# Designing an antibody against a DUF3783 protein

The target is a DUF3783 domain-containing protein from Eubacteriales.

Target sequence: MREMVLYYNTVQNPNVAKLKGVLVRMGVRIKNITPEQVTQTVGYLAGIEGYPESEIPEVLPVIEEEMLVMRGFTSRRMDELLMNLRKAGVPKIALKAVVTESNCGWSFYHLYEEIREEHKKMSL

Starting antibody Fv, numbered sequentially along each chain: VH: EVQLVESGGGLVQPGGSLRLSCAASGFTFSNRYIHWVRQAPGKGLEWVGLINTLSGKTIYDPKFQDRATISADNSKNTAYLQMNSLRAEDTAVYYCARQRGVALDYWGQGTLVTVSS VL: DIQMTQSPSSLSASVGDRVTITCRASRDVNDFLNWYQQKPGKAPKVLIYYAKRLEEGVPSRFSGSGSGTDYTLTISSLQPEDFATYYCLQYFKRPLTFGQGTKVEIK

The predicted pose of the binder on its target:
């Protein structure tokens, strides 16, 4: 399985070039997620067969936080990615997830809400 | 502290025009959806439209599209609603609200528009 | 336009009662539905977003449920501060549409 990152960027993020440089050096495929795509399923965005394009609503949900969603990584490669991001001076990305069978059918926005809620609980 | 303050309401004659302001503070204004919602006295809530303050894109309820204009001035952290050809049925409290995710999480106090002869 | 029909339009209840308010959409809104509370002379306040997610600072006696076209707001044990009007809002399709409201009054 080819390593891939679904990356959602915030406006005016100065660290994007550093992050993408790390991904390119590691041979990781990058899928940039646009605000117009946040209602598409994780499976569709990751290019997984069986996840068709969804109808796009005219009023889009807003994601205001950076997200890094990993597909096809081993635990070792995931640790390597996070270490290389830190070494490159990329600040810790709070909202991270792995593509799973259970979340492939979720919209990208649904995934955002789940990991944001999970992150909030761990900070308590 | 996030704050939205509407202003510009008042008494207007039928056929007149009015420009409402929504002054924002306590958050980054220039990458938000700002909504306008109204409520006639004793009635329910009615969505008028929105603006994306980053792109300037607006979306309206079609019933207002011919006579409403939503705009924003990012240098003043202010959104505006211009209403033309006002009628008695436009009498309402007009609210602005910030969108966070999918929620309208902060609303102003509202400004009353009265359309009467 | 997606029509949102709330039931009941009004109700009377006592402190401690369980209150259930329903909202039916004329078509599937895919959980793009929020619940708002409004007290007289005040702006609405979001309680529940994305059908069932509790807004920060909202008491846990409030909950949302449902899917598709049928959604429910539940107040498990009504408190004096909960006497208000409640609105659902769908935001799946333009125009965004509110239900007509449900007024919760003291019995």
């Amino acid at each position: 399985m080819r390593e891939m990152v679904l990356y959602y960027n915030t406006v005016q993020n100065p660290n994007v070039a550093k992050l993408k440089g790390v991904l390119v050096r590691m041979g990781v495929r990058i899928k940039n997620i646009t605000p117009e795509q946040v209602t598409q399923t994780v499976g569709y965005l990751a290019g997984i067969e069986g996840y068709p394009e969804s109808e796009i609503p005219e009023v889009l949900p807003v994601i205001e936080e950076e997200m890094l969603v990993m597909r096809g990584f081993t635990s070792r490669r995931m640790d390597e990615l996070l270490m290389n991001l830190r070494k490159a001076g990329v600040p810790k990305i709070a909202l991270k997830a792995v593509v799973t069978e259970s979340n492939c059918g979720w919209s990208f926005y649904h995934l955002y809400e789940e990991i944001r809620e999970e992150h909030k609980k761990m900070s308590l | 502290e996030v704050q939205l303050v509407e202003s510009g309401g008042g008494l207007v004659q039928p056929g007149g025009s009015l420009r409402l302001s929504c002054a924002a503070s306590g958050f980054t204004f220039s990458n938000r959806y700002i909504h306008w919602v109204r409520q006639a006295p004793g009635k329910g809530l009615e969505w008028v439209g929105l603006i994306n303050t980053l792109s300037g894109k607006t979306i309206y309820d079609p019933k207002f599209q011919d006579r409403a204009t939503i705009s924003a001035d990012n240098s003043k952290n202010t959104a505006y609603l211009q209403m033309n050809s006002l009628r008695a049925e436009d009498t309402a409290v007009y609210y602005c609200a910030r969108q966070r995710g999918v929620a309208l999480d902060y609303w102003g106090q509202g400004t009353l528009v009265t359309v009467s002869s | 336009d997606i029509q949102m029909t709330q039931s009941p339009s009004s109700l009377s209840a006592s402190v401690g009662d369980r209150v259930t308010i329903t909202c039916r959409a004329s078509r599937d809104v895919n959980d793009f539905l929020n619940w708002y509370q409004q007290k007289p002379g005040k702006a609405p306040k979001v309680l529940i977003y994305y059908a069932k997610r509790l807004e920060e600072g909202v008491p846990s006696r409030f909950s949302g449920s449902g899917s598709g076209t049928d959604y429910t707001l539940t107040i498990s044990s009504l408190q004096p501060e909960d006497f208000a009007t409640y609105y659902c809002l769908q935001y799946f399709k333009r125009p965004l549409t509110f239900g007509q409201g449900t007024k919760v009054e003291i019995k």

Every structure and outcome here comes from computation, and none from measurement.

## 1. Heavy I59K

Heavy I59, in CDR-H2, only grazes target E58. What does a lysine do here?

Predicted binding is stronger, and this design becomes the template for further substitutions. K59 lies along E58, forms a salt bridge with it and hydrogen-bonds to its backbone. A long, positive side chain probably suits this acidic loop better than isoleucine.

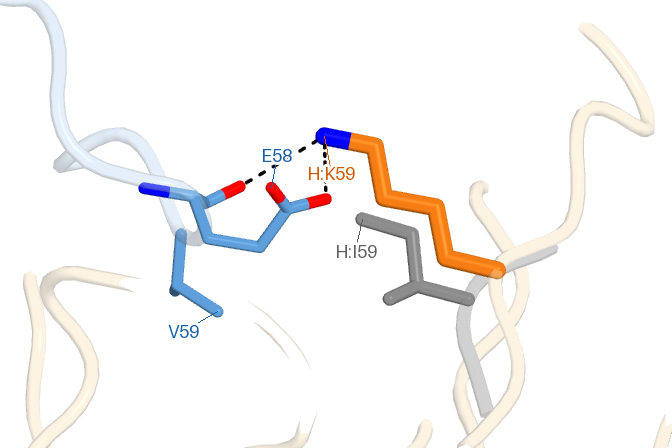
Heavy I59K beside target E58 and V59, with the old side chain gray, the new one orange and target residues blue. The close-ups each come from a single predicted structure, whose polar contacts are dashed; only those that persist from model to model count as bonds in the text.

## 2. Light K93Y

Light K93, in CDR-L3, makes a salt bridge with target E55. How does an uncharged ring compare?

The modelled interaction is about the same, so the template stays. Y93 hardly reaches target E55 or E58, but new packing elsewhere, against target V59 and P61, may offset the lost bridge.

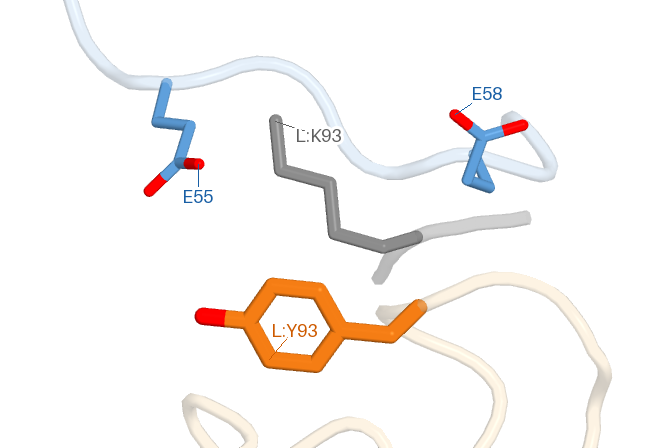
Light K93Y with target E55 and E58.

## 3. Light F92Y

Light F92, in CDR-L3, rests against target E55 and P57 and shares a backbone hydrogen bond with E58. What follows from adding a hydroxyl?

Predicted binding weakens, and F92 is kept. Y92 hydrogen-bonds to target E55 but leaves P57, while heavy G101 loses its backbone bond to target V62. The new bond seems not to repay those losses.

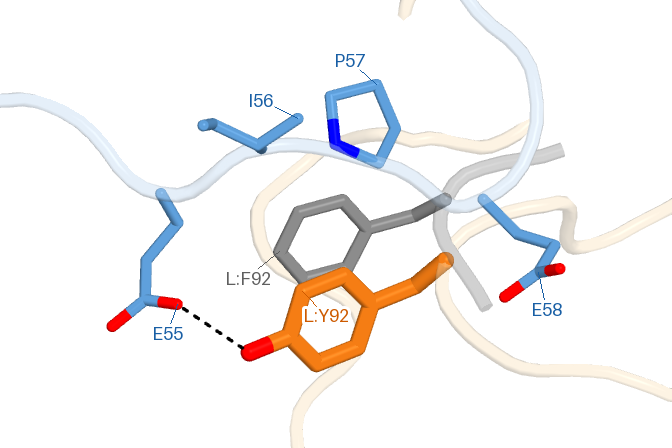
Light F92Y with target E55, I56, P57 and E58.

## 4. Heavy Y33V and R100Y

Heavy Y33, in CDR-H1, leans on target V62, while heavy R100, in CDR-H3, sits near the like charge of target R116. What happens when both change?

The modelled interaction gets much weaker, and neither substitution is kept. V33 scarcely meets target V62, and Y100 only skims target E64, Y112 and R116. Light R53 also loses a salt bridge to target E117. Removing an apparent repulsion evidently guarantees nothing, though the two effects cannot be separated.

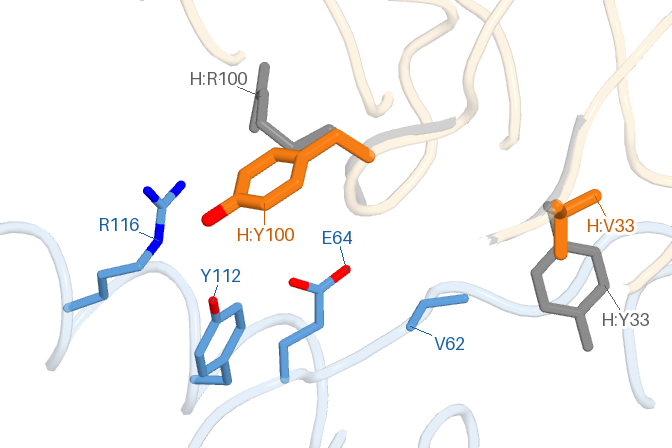
Heavy Y33V and R100Y with target V62, E64, Y112 and R116.

## 5. Light R94V

Light R94, in CDR-L3, lies against target E58 and forms a salt bridge with it. How does a small hydrophobic residue fare?

Predicted binding gets stronger, and V94 joins the template. Its backbone hydrogen-bonds to target E58, although both it and heavy K59 now lack a salt bridge there. Heavy Y33 and L50 gain contact with target V59, and heavy V102 gains a backbone bond to target Y109. The smaller residue may let the surfaces settle together.

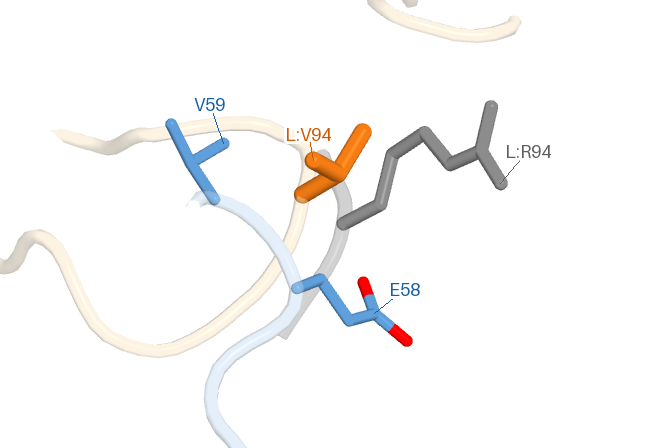
Light R94V with target E58 and V59.

## 6. Heavy Y33N

Heavy Y33 now touches both target V59 and V62. What difference does asparagine make?

Predicted binding is essentially unchanged, and the template keeps Y33. N33 only brushes target V59, L60 and V62, so the ring appears dispensable. That hints, without proof, that R100Y was the costly part of round 4.

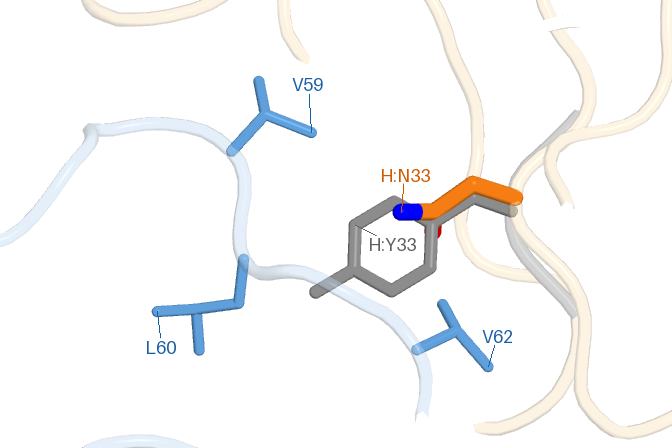
Heavy Y33N with target V59, L60 and V62.

## 7. Heavy L50F

Heavy L50, in CDR-H2, sits against target V59. What does a larger hydrophobe bring?

The modelled interaction gets weaker, so L50 stays. F50 still touches target V59, but heavy K59 trades its bond to the target E58 backbone for a salt bridge, and heavy V102 loses its bond to target Y109. The extra bulk probably disturbs the fit.

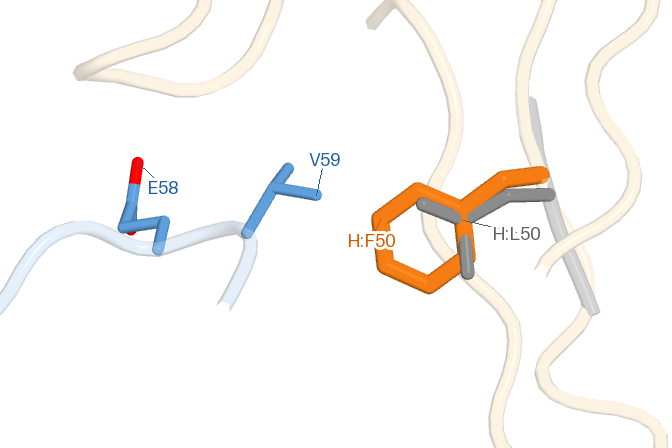
Heavy L50F with target E58 and V59.

## 8. Light F32L

Light F32, in CDR-L1, contacts target T39, P57 and P61. What if it shrinks to leucine?

Stronger binding is predicted, and L32 enters the template. Of those partners it retains only P57, while light R53 gains packing against target E114. The contacts do not clearly explain the gain.

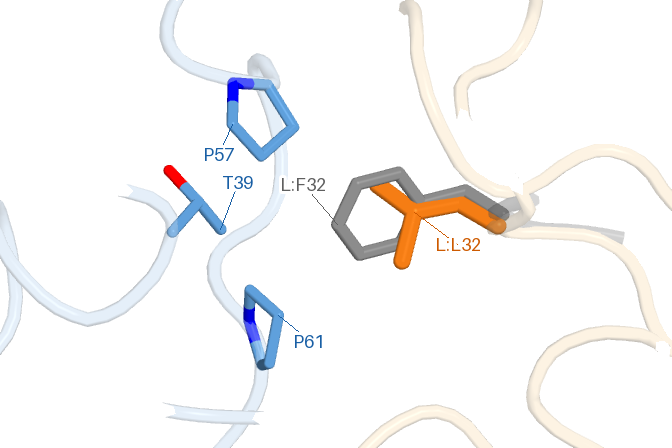
Light F32L with target T39, P57 and P61.

## 9. Heavy G101S

Heavy G101, in CDR-H3, pairs backbone to backbone with target V62. What comes of giving it a side chain?

Predicted binding is far weaker, and glycine remains. S101 preserves the pairing and even hydrogen-bonds to target Y109 and E113, but light Y50 loses its bond to target S107. This spot may need glycine's small size or backbone freedom.

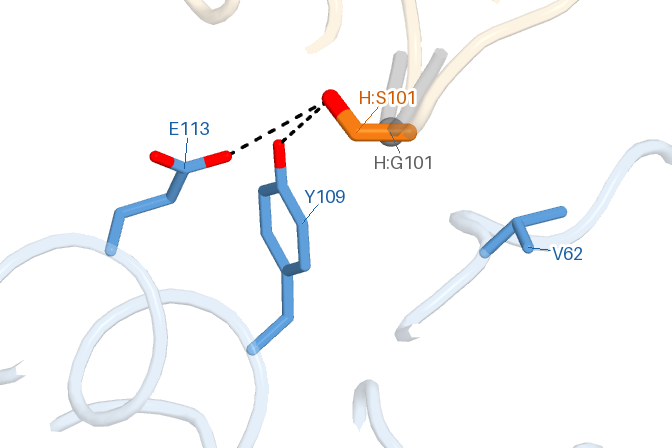
Heavy G101S with target V62, Y109 and E113.

## 10. Heavy Q99H and light V94R

Heavy Q99, in CDR-H3, hydrogen-bonds to the backbone of target L60, and light V94 holds target E58. How does histidine at the first combine with arginine back at the second?

The modelled interaction becomes much weaker, and both are dropped. The complex cannot be placed reliably, so no new contacts can be read. Earlier designs tolerated R94, which casts suspicion on Q99H without isolating it.

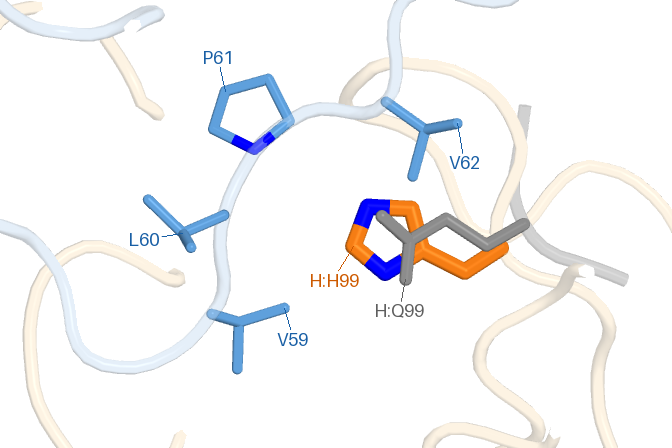
Heavy Q99H with target V59, L60, P61 and V62.

## 11. Light Y50H and Y91F

Light Y50, in CDR-L2, hydrogen-bonds to target S107 and lies against Y109 and H110. Light Y91, in CDR-L3, touches target V59. What do different rings do at both sites?

Predicted binding comes out weaker, leaving the template as it is. F91 still meets target V59. H50 keeps the packing but bonds to target E113 instead of S107, and light Y49 loses its hold on E113. That rearrangement may be the cost, though either substitution could contribute.

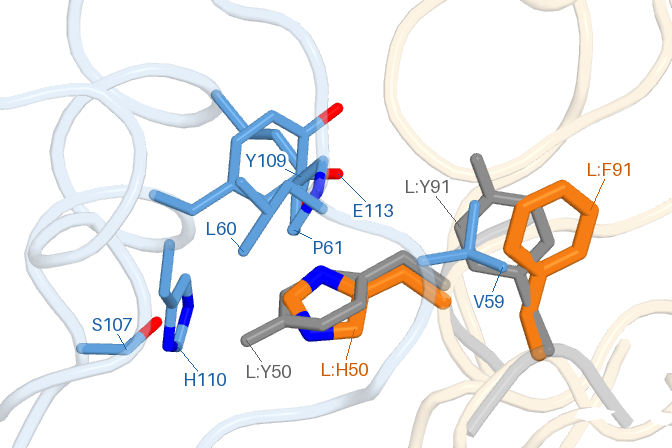
Light Y50H and Y91F with target V59, S107, Y109, H110 and E113.

## 12. Light K93Y

In the current template, light K93 bridges to target E55 and also lies along E58. How does tyrosine fare in this setting?

This time the modelled interaction weakens, and K93 stays. Y93 again makes little contact with either glutamate. The compensating packing of round 2 does not recur, which may explain the difference.

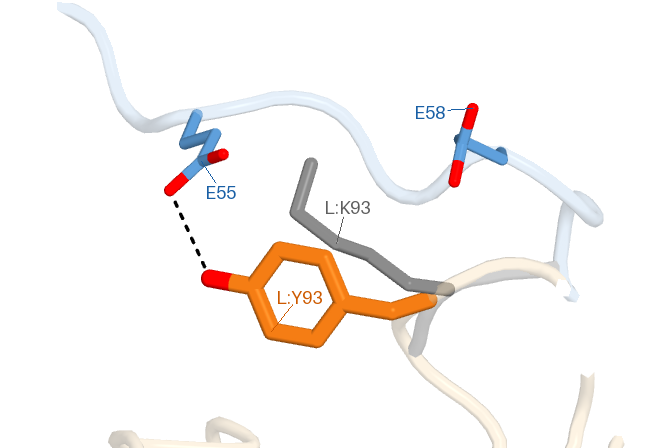
Light K93Y with target E55 and E58.

## 13. Heavy V102S and light Y91M

Heavy V102, in CDR-H3, nestles against target P61 and Y109, and light Y91 touches target V59. What do serine and methionine change?

Predicted binding is stronger, and the template takes both. S102 keeps the packing and hydrogen-bonds to target Y109 through both backbone and side chain, while M91 only grazes target V59. The serine's bonds are a plausible reason, but neither substitution is tested alone.

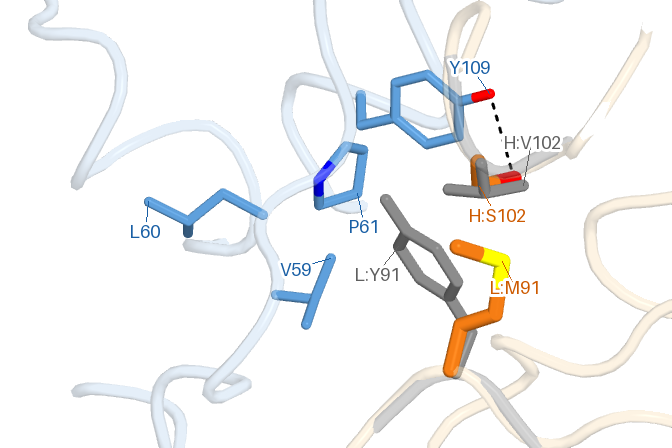
Heavy V102S and light Y91M with target V59, L60, P61 and Y109.

## 14. Light Y49L

Light Y49, a framework residue, rests on target E113 and hydrogen-bonds to E113 and R116. What happens with leucine?

The modelled interaction gets weaker, so Y49 is retained. L49 hardly reaches target Y109 or E113, and likely lacks the length and hydroxyl that this charged helix face rewards.

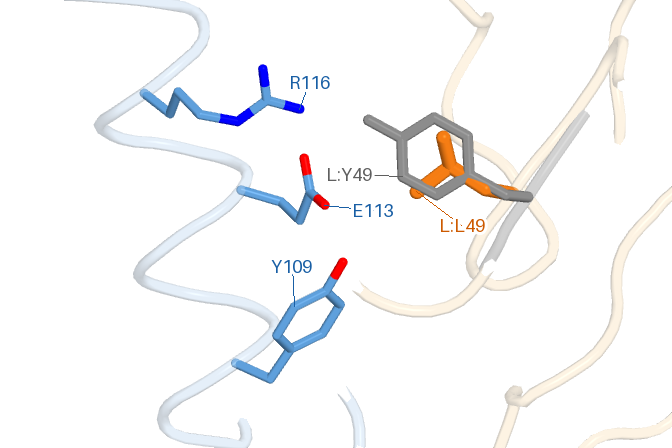
Light Y49L with target Y109, E113 and R116.

## What the predictions favor

The best design is that of round 13, carrying heavy I59K and V102S with light F32L, Y91M and R94V. Its predicted binding is far stronger than at the start, and its interface is modelled with confidence.

Final sequence: VH: EVQLVESGGGLVQPGGSLRLSCAASGFTFSNRYIHWVRQAPGKGLEWVGLINTLSGKTKYDPKFQDRATISADNSKNTAYLQMNSLRAEDTAVYYCARQRGSALDYWGQGTLVTVSS VL: DIQMTQSPSSLSASVGDRVTITCRASRDVNDLLNWYQQKPGKAPKVLIYYAKRLEEGVPSRFSGSGSGTDYTLTISSLQPEDFATYYCLQMFKVPLTFGQGTKVEIK

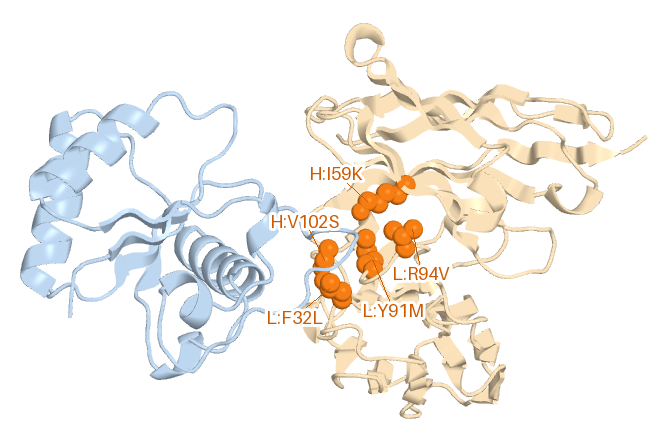
The final complex, with the target pale blue, the binder pale orange and side chains that differ from the start as orange spheres.

Along the target's E55–E64 loop, the predictions favor hydrogen bonds to the backbone, made by heavy K59, Q99 and G101 and light F92. Moderately sized hydrophobes complete the fit: heavy L50 against target V59, light L32 against P57 and light V94 beside E58. Heavy R32 and light R27 supply positive charges for target E64 and E55.

Around the target helix, the models favor tyrosines at light 49 and 50, and possibly a small hydroxyl at heavy 102 facing target Y109. Light R53 pairs with target E114 and E117, and light E56 with target K120.

The predictions argue against a serine side chain at heavy 101, extra bulk at heavy 50, tyrosine at light 92 or 93, and leucine at light 49. Heavy Q99 and R100 are safest left alone, though each changes only as part of a pair. An added hydrogen bond or salt bridge does not reliably strengthen predicted binding when neighboring contacts give way.